# Residue replacements in a minibinder against an Aeromicrobium DUF222 domain-containing protein

Target sequence: MDEVDERRARNTVRWSSMLVDNLLQLEPGDPDAVHVARDLVSARHEVDELQAAHPSAPWAPTAVGLLSTAAGRAEAILRSRHGLTDADLDRLGLLPLVDAGVPAAGNEA

Starting binder sequence: MSEREREERHRKMAEILLEWAREKLPEELTVKAVREVIEELRKVGLDIRMEDLSEVFDIADDALEEVRRERRRR

Predicted structure:
């Protein structure tokens, strides 16, 4: 079970790297930039769920940290290359929440 | 989902991704390619969620290697 979920984490990290690279390649103003941002938020949710499921696994906080780094890089690219504002990034879920204690519940499917 | 059901799903995904790889002849997986693959899988009733993406990557990597092997034989 842990090895399956560890592989999920690794491939989610791989996906996040591809998403950041895609933001660098997209022309400024390309509407796909928002879709890439949404996919990155989903990737963050996935590793958060994996960490919650595996609280003692050392690979889980590593994956969370890598996604956090990817999100920060994506935020910078979205601002500088694609012209998104703080309000845009907040609406997409890329800005850190003021209350970081909000759980990643599956209520909102 | 039973182990048999997971194996059948995996085989179906592998068949579809191999056909996709042969048709598109991609050199590598891109974000666009992954989205295309997910849409093709959904069209045949395979629900691909974020947690399934690992399997998609594994199968796609194998499919691309098979296509490269096929092209070397020509």

The site was a helical surface of the Aeromicrobium DUF222 domain-containing protein, where hydrophobic Trp15, Met18 and Leu19 lay among polar residues including Arg7, Asn11, Arg14, Asp39 and Glu46. The 74-residue binder met it with its second and third helices. All structures and binding effects described here, however plausible, were computed rather than measured.

## Methionine 50 to glutamine

Replacing methionine 50 with glutamine greatly increased predicted affinity, and this candidate became the current lead. From the third helix, glutamine still lay against target Ser42, Ala43 and Glu46 but no longer reached Trp15. An amide probably suited this fairly polar patch better than a thioether.

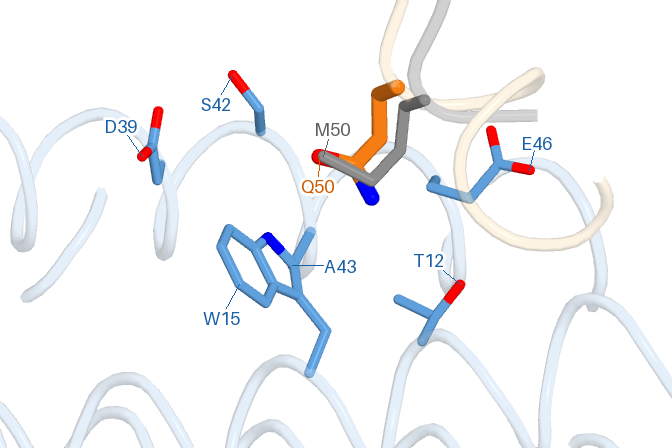
Methionine 50 to glutamine, with the old side chain gray, the new one orange and target residues, including Ser42, Ala43 and Glu46, blue. Dashes in these pictures mark polar contacts in a single prediction; the description keeps to bonds found in a majority of the models.

## Phenylalanine 57 to glutamate

Changing phenylalanine 57 to glutamate was predicted to be very harmful. The third-helix ring had rested on target Asn11, Arg14, Trp15 and Met18, and the candidate could not be placed reliably. Burying a charge beside tryptophan and methionine was probably costly.

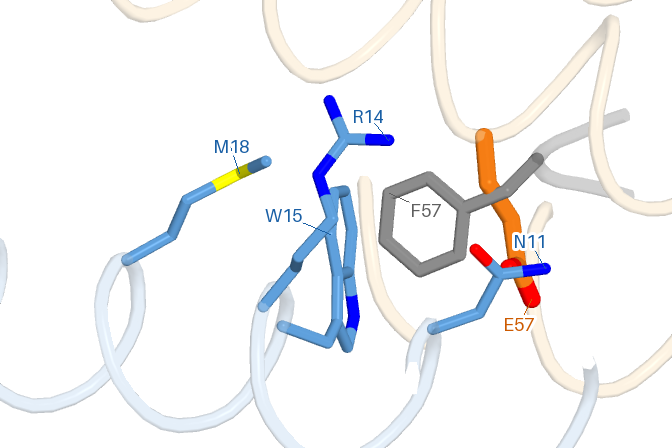
Phenylalanine 57 to glutamate, with target Asn11, Arg14, Trp15 and Met18.

## Leucine 29 to phenylalanine

The loop replacement of leucine 29 with phenylalanine came out behind in the prediction. Both residues only grazed target Arg14 and Met18. Elsewhere, binder Gln50 and Ser54 lost their packing against target Glu46 and Asn11, respectively, suggesting that the ring shifted the binder.

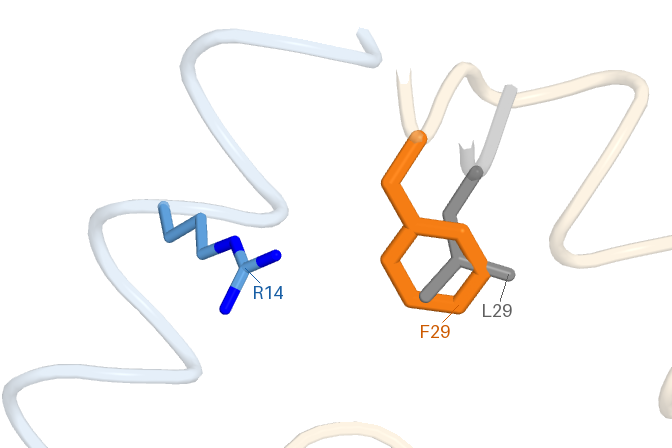
Leucine 29 to phenylalanine, with target Arg14.

## Leucine 53 to isoleucine

Predicted affinity decreased when leucine 53 became isoleucine. Either side chain reached target Trp15 from the third helix, so the contacts did not explain the loss.

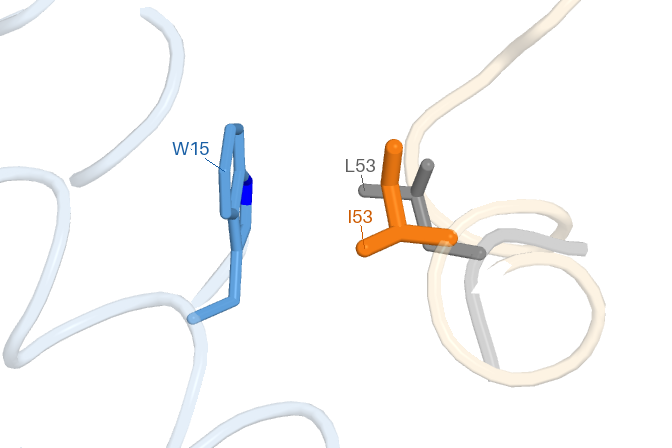
Leucine 53 to isoleucine, with target Trp15.

## Phenylalanine 57 to aspartate

Changing phenylalanine 57 to aspartate left the candidate far behind in the prediction. As with glutamate, no dependable complex emerged, consistent with a carboxylate being a poor partner for target Trp15 and Met18 despite nearby Arg14.

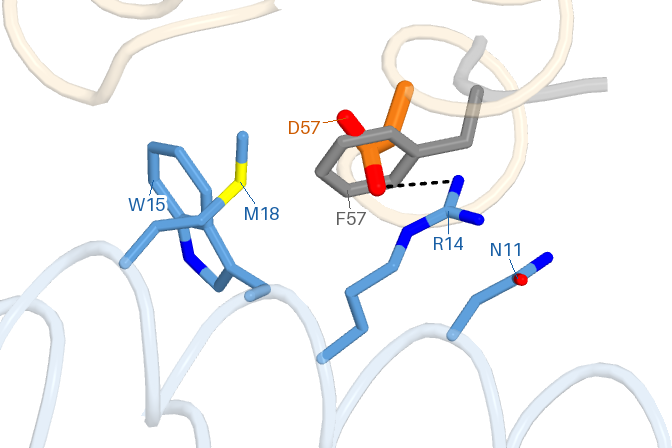
Phenylalanine 57 to aspartate, with target Asn11, Arg14, Trp15 and Met18.

## Serine 54 to threonine

Replacing serine 54 with threonine sharply decreased predicted affinity. This third-helix serine had sat against target Arg8 and Asn11, hydrogen bonding to Asn11 through both backbone and side chain. With threonine the binder's position was uncertain, perhaps because the added methyl group crowded this arrangement.

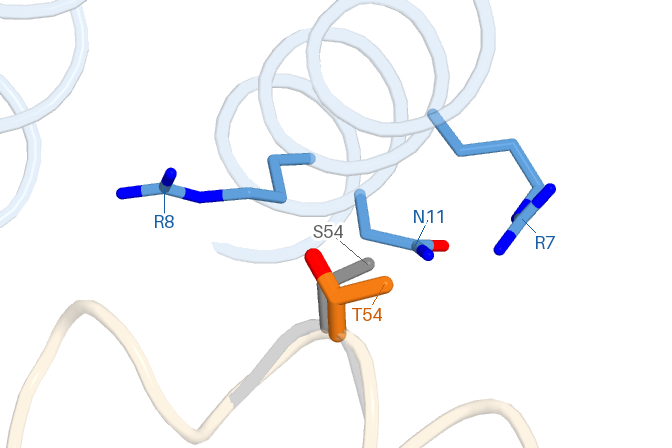
Serine 54 to threonine, with target Arg7, Arg8 and Asn11.

## Threonine 30 to serine, arginine 35 to phenylalanine and aspartate 58 to asparagine

Together, threonine 30 to serine, arginine 35 to phenylalanine and aspartate 58 to asparagine were predicted to be very harmful. Binder Arg35 (second helix) and Asp58 (third helix) had formed salt bridges with target Asp39 and Arg7, respectively, while loop residue Thr30 had skimmed target Met18. Removing those charges may explain why no clear binding mode remained, although the individual effects were not separable.

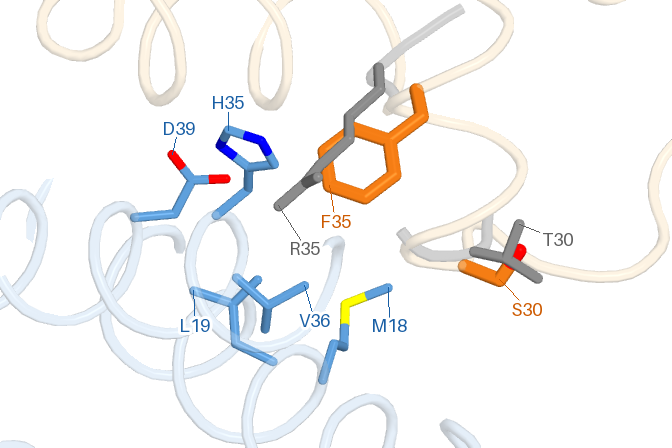
Arginine 35 to phenylalanine and threonine 30 to serine, with target Met18, Leu19 and Asp39.

## Valine 34 to alanine

Predicted affinity decreased steeply when valine 34 became alanine. Valine had leaned on target Trp15 from the second helix, and the candidate had no well-defined placement. Alanine was probably too short to support the indole ring.

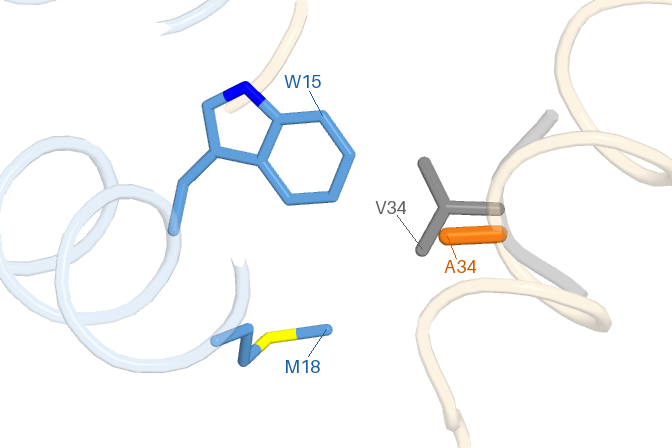
Valine 34 to alanine, laid onto the earlier design's pose, with target Trp15 and Met18.

## Arginine 35 to tyrosine

Changing arginine 35 to tyrosine was predicted to be helpful, and the replacement joined Gln50 in the current lead. The salt bridge with target Asp39 gave way to a hydrogen bond, and the ring lay against target Trp15, His35 and Asp39. Tyrosine apparently added packing while retaining a polar link.

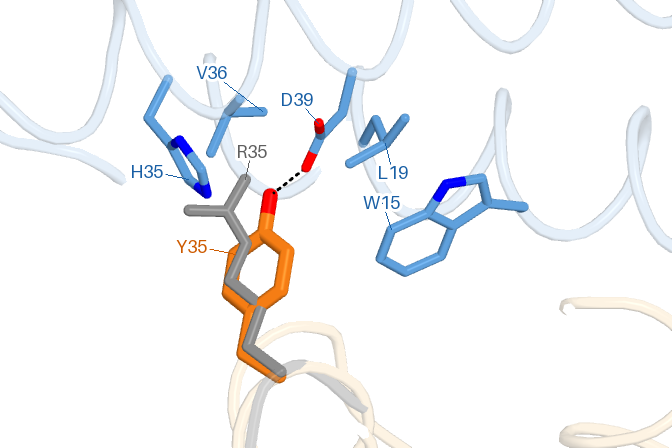
Arginine 35 to tyrosine, with target Trp15, His35 and Asp39.

## Aspartate 58 to asparagine

On its own, aspartate 58 to asparagine decreased predicted affinity. The amide kept a hydrogen bond to target Asn11 but lost the packing and salt bridge with target Arg7, suggesting that the negative charge mattered.

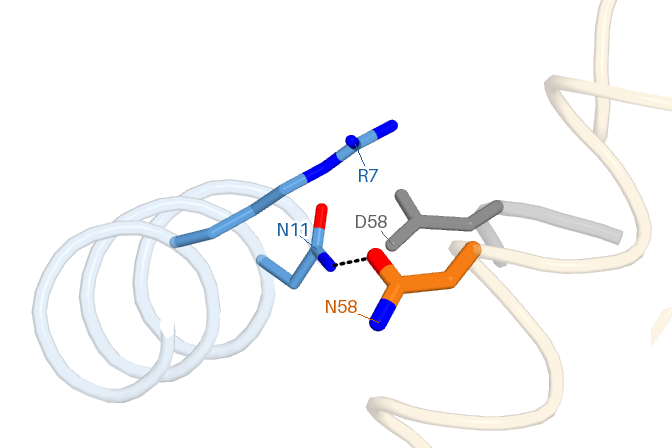
Aspartate 58 to asparagine, with target Arg7 and Asn11.

## Valine 31 to alanine, leucine 53 to isoleucine and phenylalanine 57 to leucine

The candidate combining valine 31 to alanine, leucine 53 to isoleucine and phenylalanine 57 to leucine came out ahead in the prediction and became the current lead. In the second helix, Ala31 retained valine's contacts with target Trp15, Met18, Leu19 and Asn22. Ile53 stayed on target Trp15, while Leu57 kept target Asn11 and Met18 but gave up Arg14 and Trp15.

Elsewhere, binder Tyr35 gained contact with target Leu19, and binder Gln50 a hydrogen bond to target Glu46. Smaller side chains may have let the helices settle closer. No single replacement could be credited, and isoleucine alone had been unfavorable in an earlier lead.

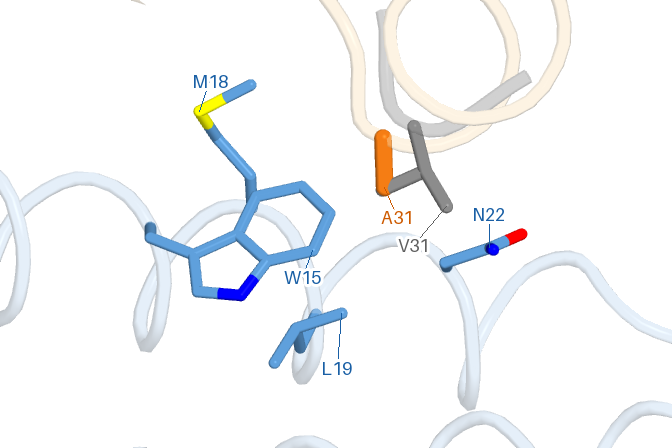
Valine 31 to alanine, with target Trp15, Met18, Leu19 and Asn22.

## Tyrosine 35 to histidine, glutamine 50 to threonine and glutamate 51 to asparagine

Changing tyrosine 35 to histidine, glutamine 50 to threonine and glutamate 51 to asparagine was predicted to be harmful. Histidine still touched target Trp15 and hydrogen bonded to Asp39, but lost packing against Leu19, Val36 and Asp39. Threonine lost target Ala43 and the hydrogen bond to Glu46, while binder position 51, in the third helix, stayed peripheral. Shorter reach was a plausible cause.

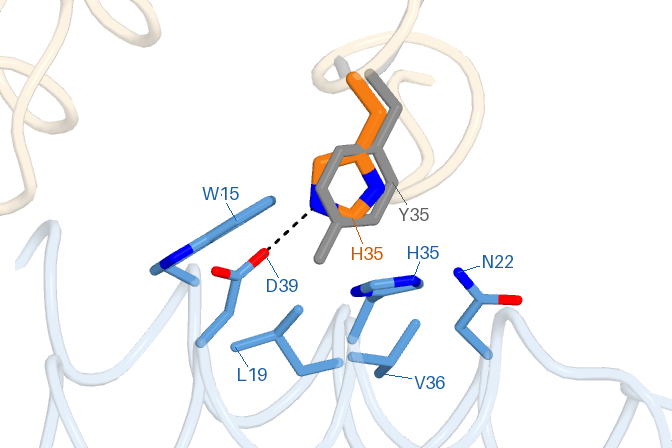
Tyrosine 35 to histidine, with target Trp15, Leu19, Val36 and Asp39.

## Leucine 29 to methionine, alanine 31 to tyrosine and lysine 32 to valine

Predicted affinity decreased greatly with leucine 29 to methionine, alanine 31 to tyrosine and lysine 32 to valine. Binder Met29 remained marginal, and Val32 lost lysine's faint contact with target Asn22. Binder Tyr31 extended to target Val36, while binder Tyr35 lost its packing against target Leu19, Val36 and Asp39. The new ring may have displaced its neighbor.

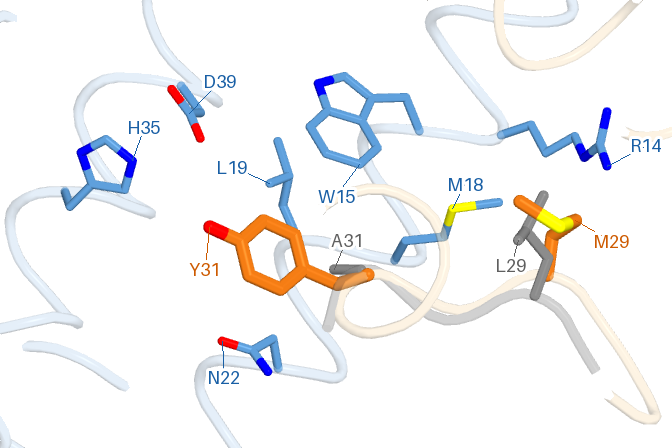
Alanine 31 to tyrosine and leucine 29 to methionine, with target Trp15, Met18, Leu19 and Asn22.

## Tyrosine 35 to methionine, isoleucine 53 to methionine and leucine 57 to tyrosine

Changing tyrosine 35 to methionine, isoleucine 53 to methionine and leucine 57 to tyrosine put the candidate far behind in the prediction. It had no trustworthy bound arrangement. Reshaping the cover over target Trp15 and Met18 while removing the hydroxyl bonded to Asp39 may have spoiled the fit.

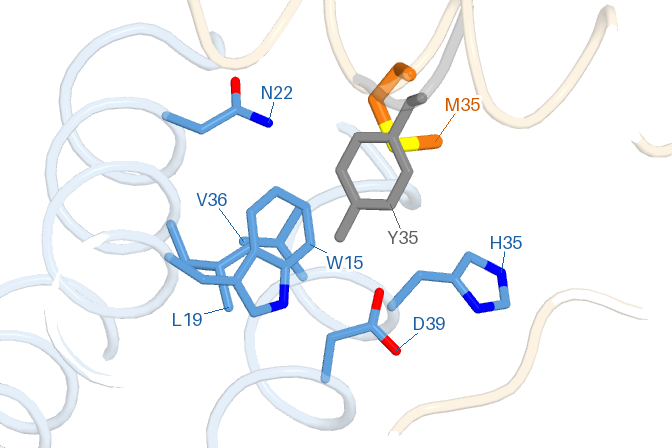
Tyrosine 35 to methionine, laid onto the earlier design's pose, with target Trp15, Leu19, Val36 and Asp39.

## Lysine 32 to tyrosine, tyrosine 35 to phenylalanine and aspartate 61 to phenylalanine

The combination of lysine 32 to tyrosine, tyrosine 35 to phenylalanine and aspartate 61 to phenylalanine was predicted to be strongly harmful. Second-helix Tyr32 gained packing and a hydrogen bond with target Asn22. However, Phe35 lost target Asp39, and third-helix Phe61 merely rested on target Arg14, where aspartate had formed a salt bridge. These polar losses probably outweighed the gain.

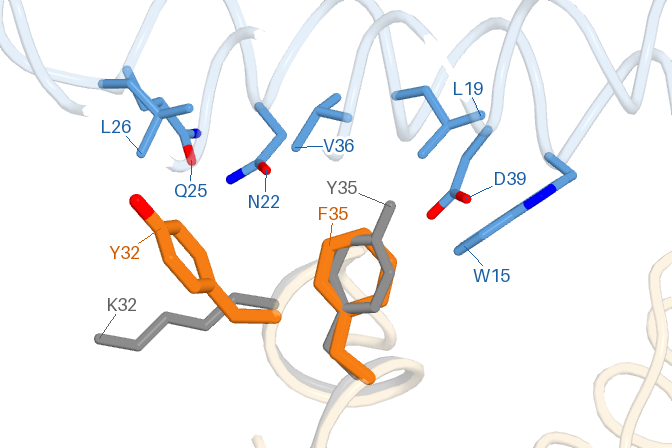
Tyrosine 35 to phenylalanine and lysine 32 to tyrosine, with target Trp15, Asn22 and Asp39.

## Arginine 4 to glutamate

Replacing arginine 4 with glutamate was predicted to be harmless, but offered no clear gain and was not kept. Neither residue at this first-helix position made lasting contact with the target.

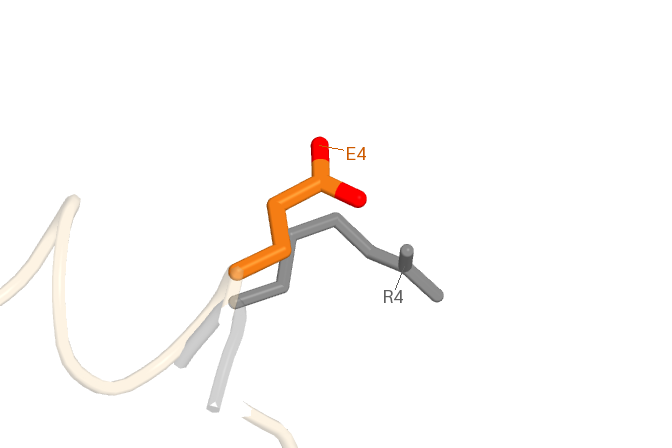
Arginine 4 to glutamate, with no target residue close enough to draw.

## Glutamate 51 to arginine

Changing glutamate 51 to arginine left predicted affinity about level, and the current lead stood. Both residues only brushed target Arg8 and Glu46, probably too lightly for the charge reversal to matter.

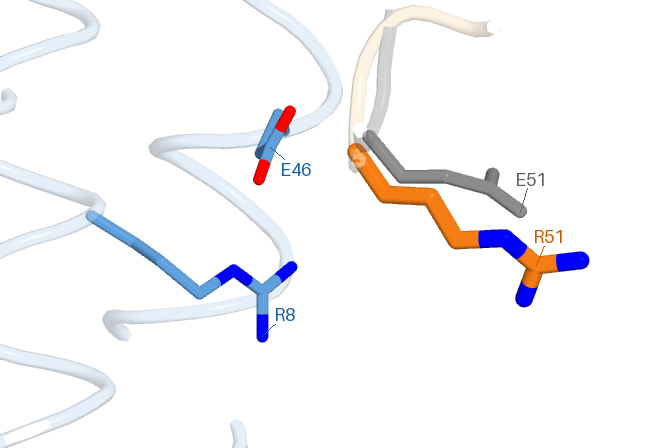
Glutamate 51 to arginine, with target Arg8 and Glu46.

## The resulting design and the target's preferences

The best design carried Ala31, Tyr35, Gln50, Ile53 and Leu57. It came out far ahead of the starting binder in the prediction, with a confidently modelled interface.

Final binder sequence: MSEREREERHRKMAEILLEWAREKLPEELTAKAVYEVIEELRKVGLDIRQEDISEVLDIADDALEEVRRERRRR

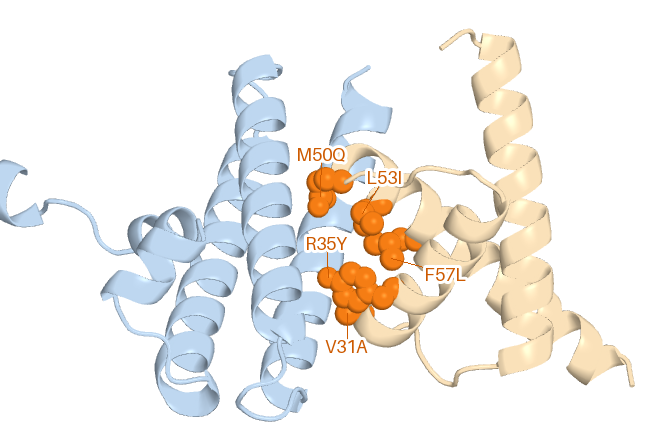
The final complex, with the target pale blue, the binder pale orange and side chains that differ from the start as orange spheres.

The predictions favored modestly sized hydrophobic residues at binder positions 31, 34, 53 and 57, gathered around target Trp15 and Met18, although Ala31, Ile53 and Leu57 were supported only as a set. At position 35 they favored tyrosine, combining a ring for packing with a hydroxyl for target Asp39. The preferred polar surround paired binder Gln50 with target Glu46, a small Ser54 with target Asn11, and acidic Asp58 and Asp61 with target Arg7 and Arg14.

Charge reversals were tolerated at binder positions 4 and 51. The predictions argued against acids at 57, alanine at 34, threonine at 54, phenylalanine at 29 and loss of charge at 58. Less certainly, because the evidence came from combined replacements, they also disfavored bulk at 31, a shorter side chain at 50, and loss of the hydroxyl at 35 or the carboxylate at 61.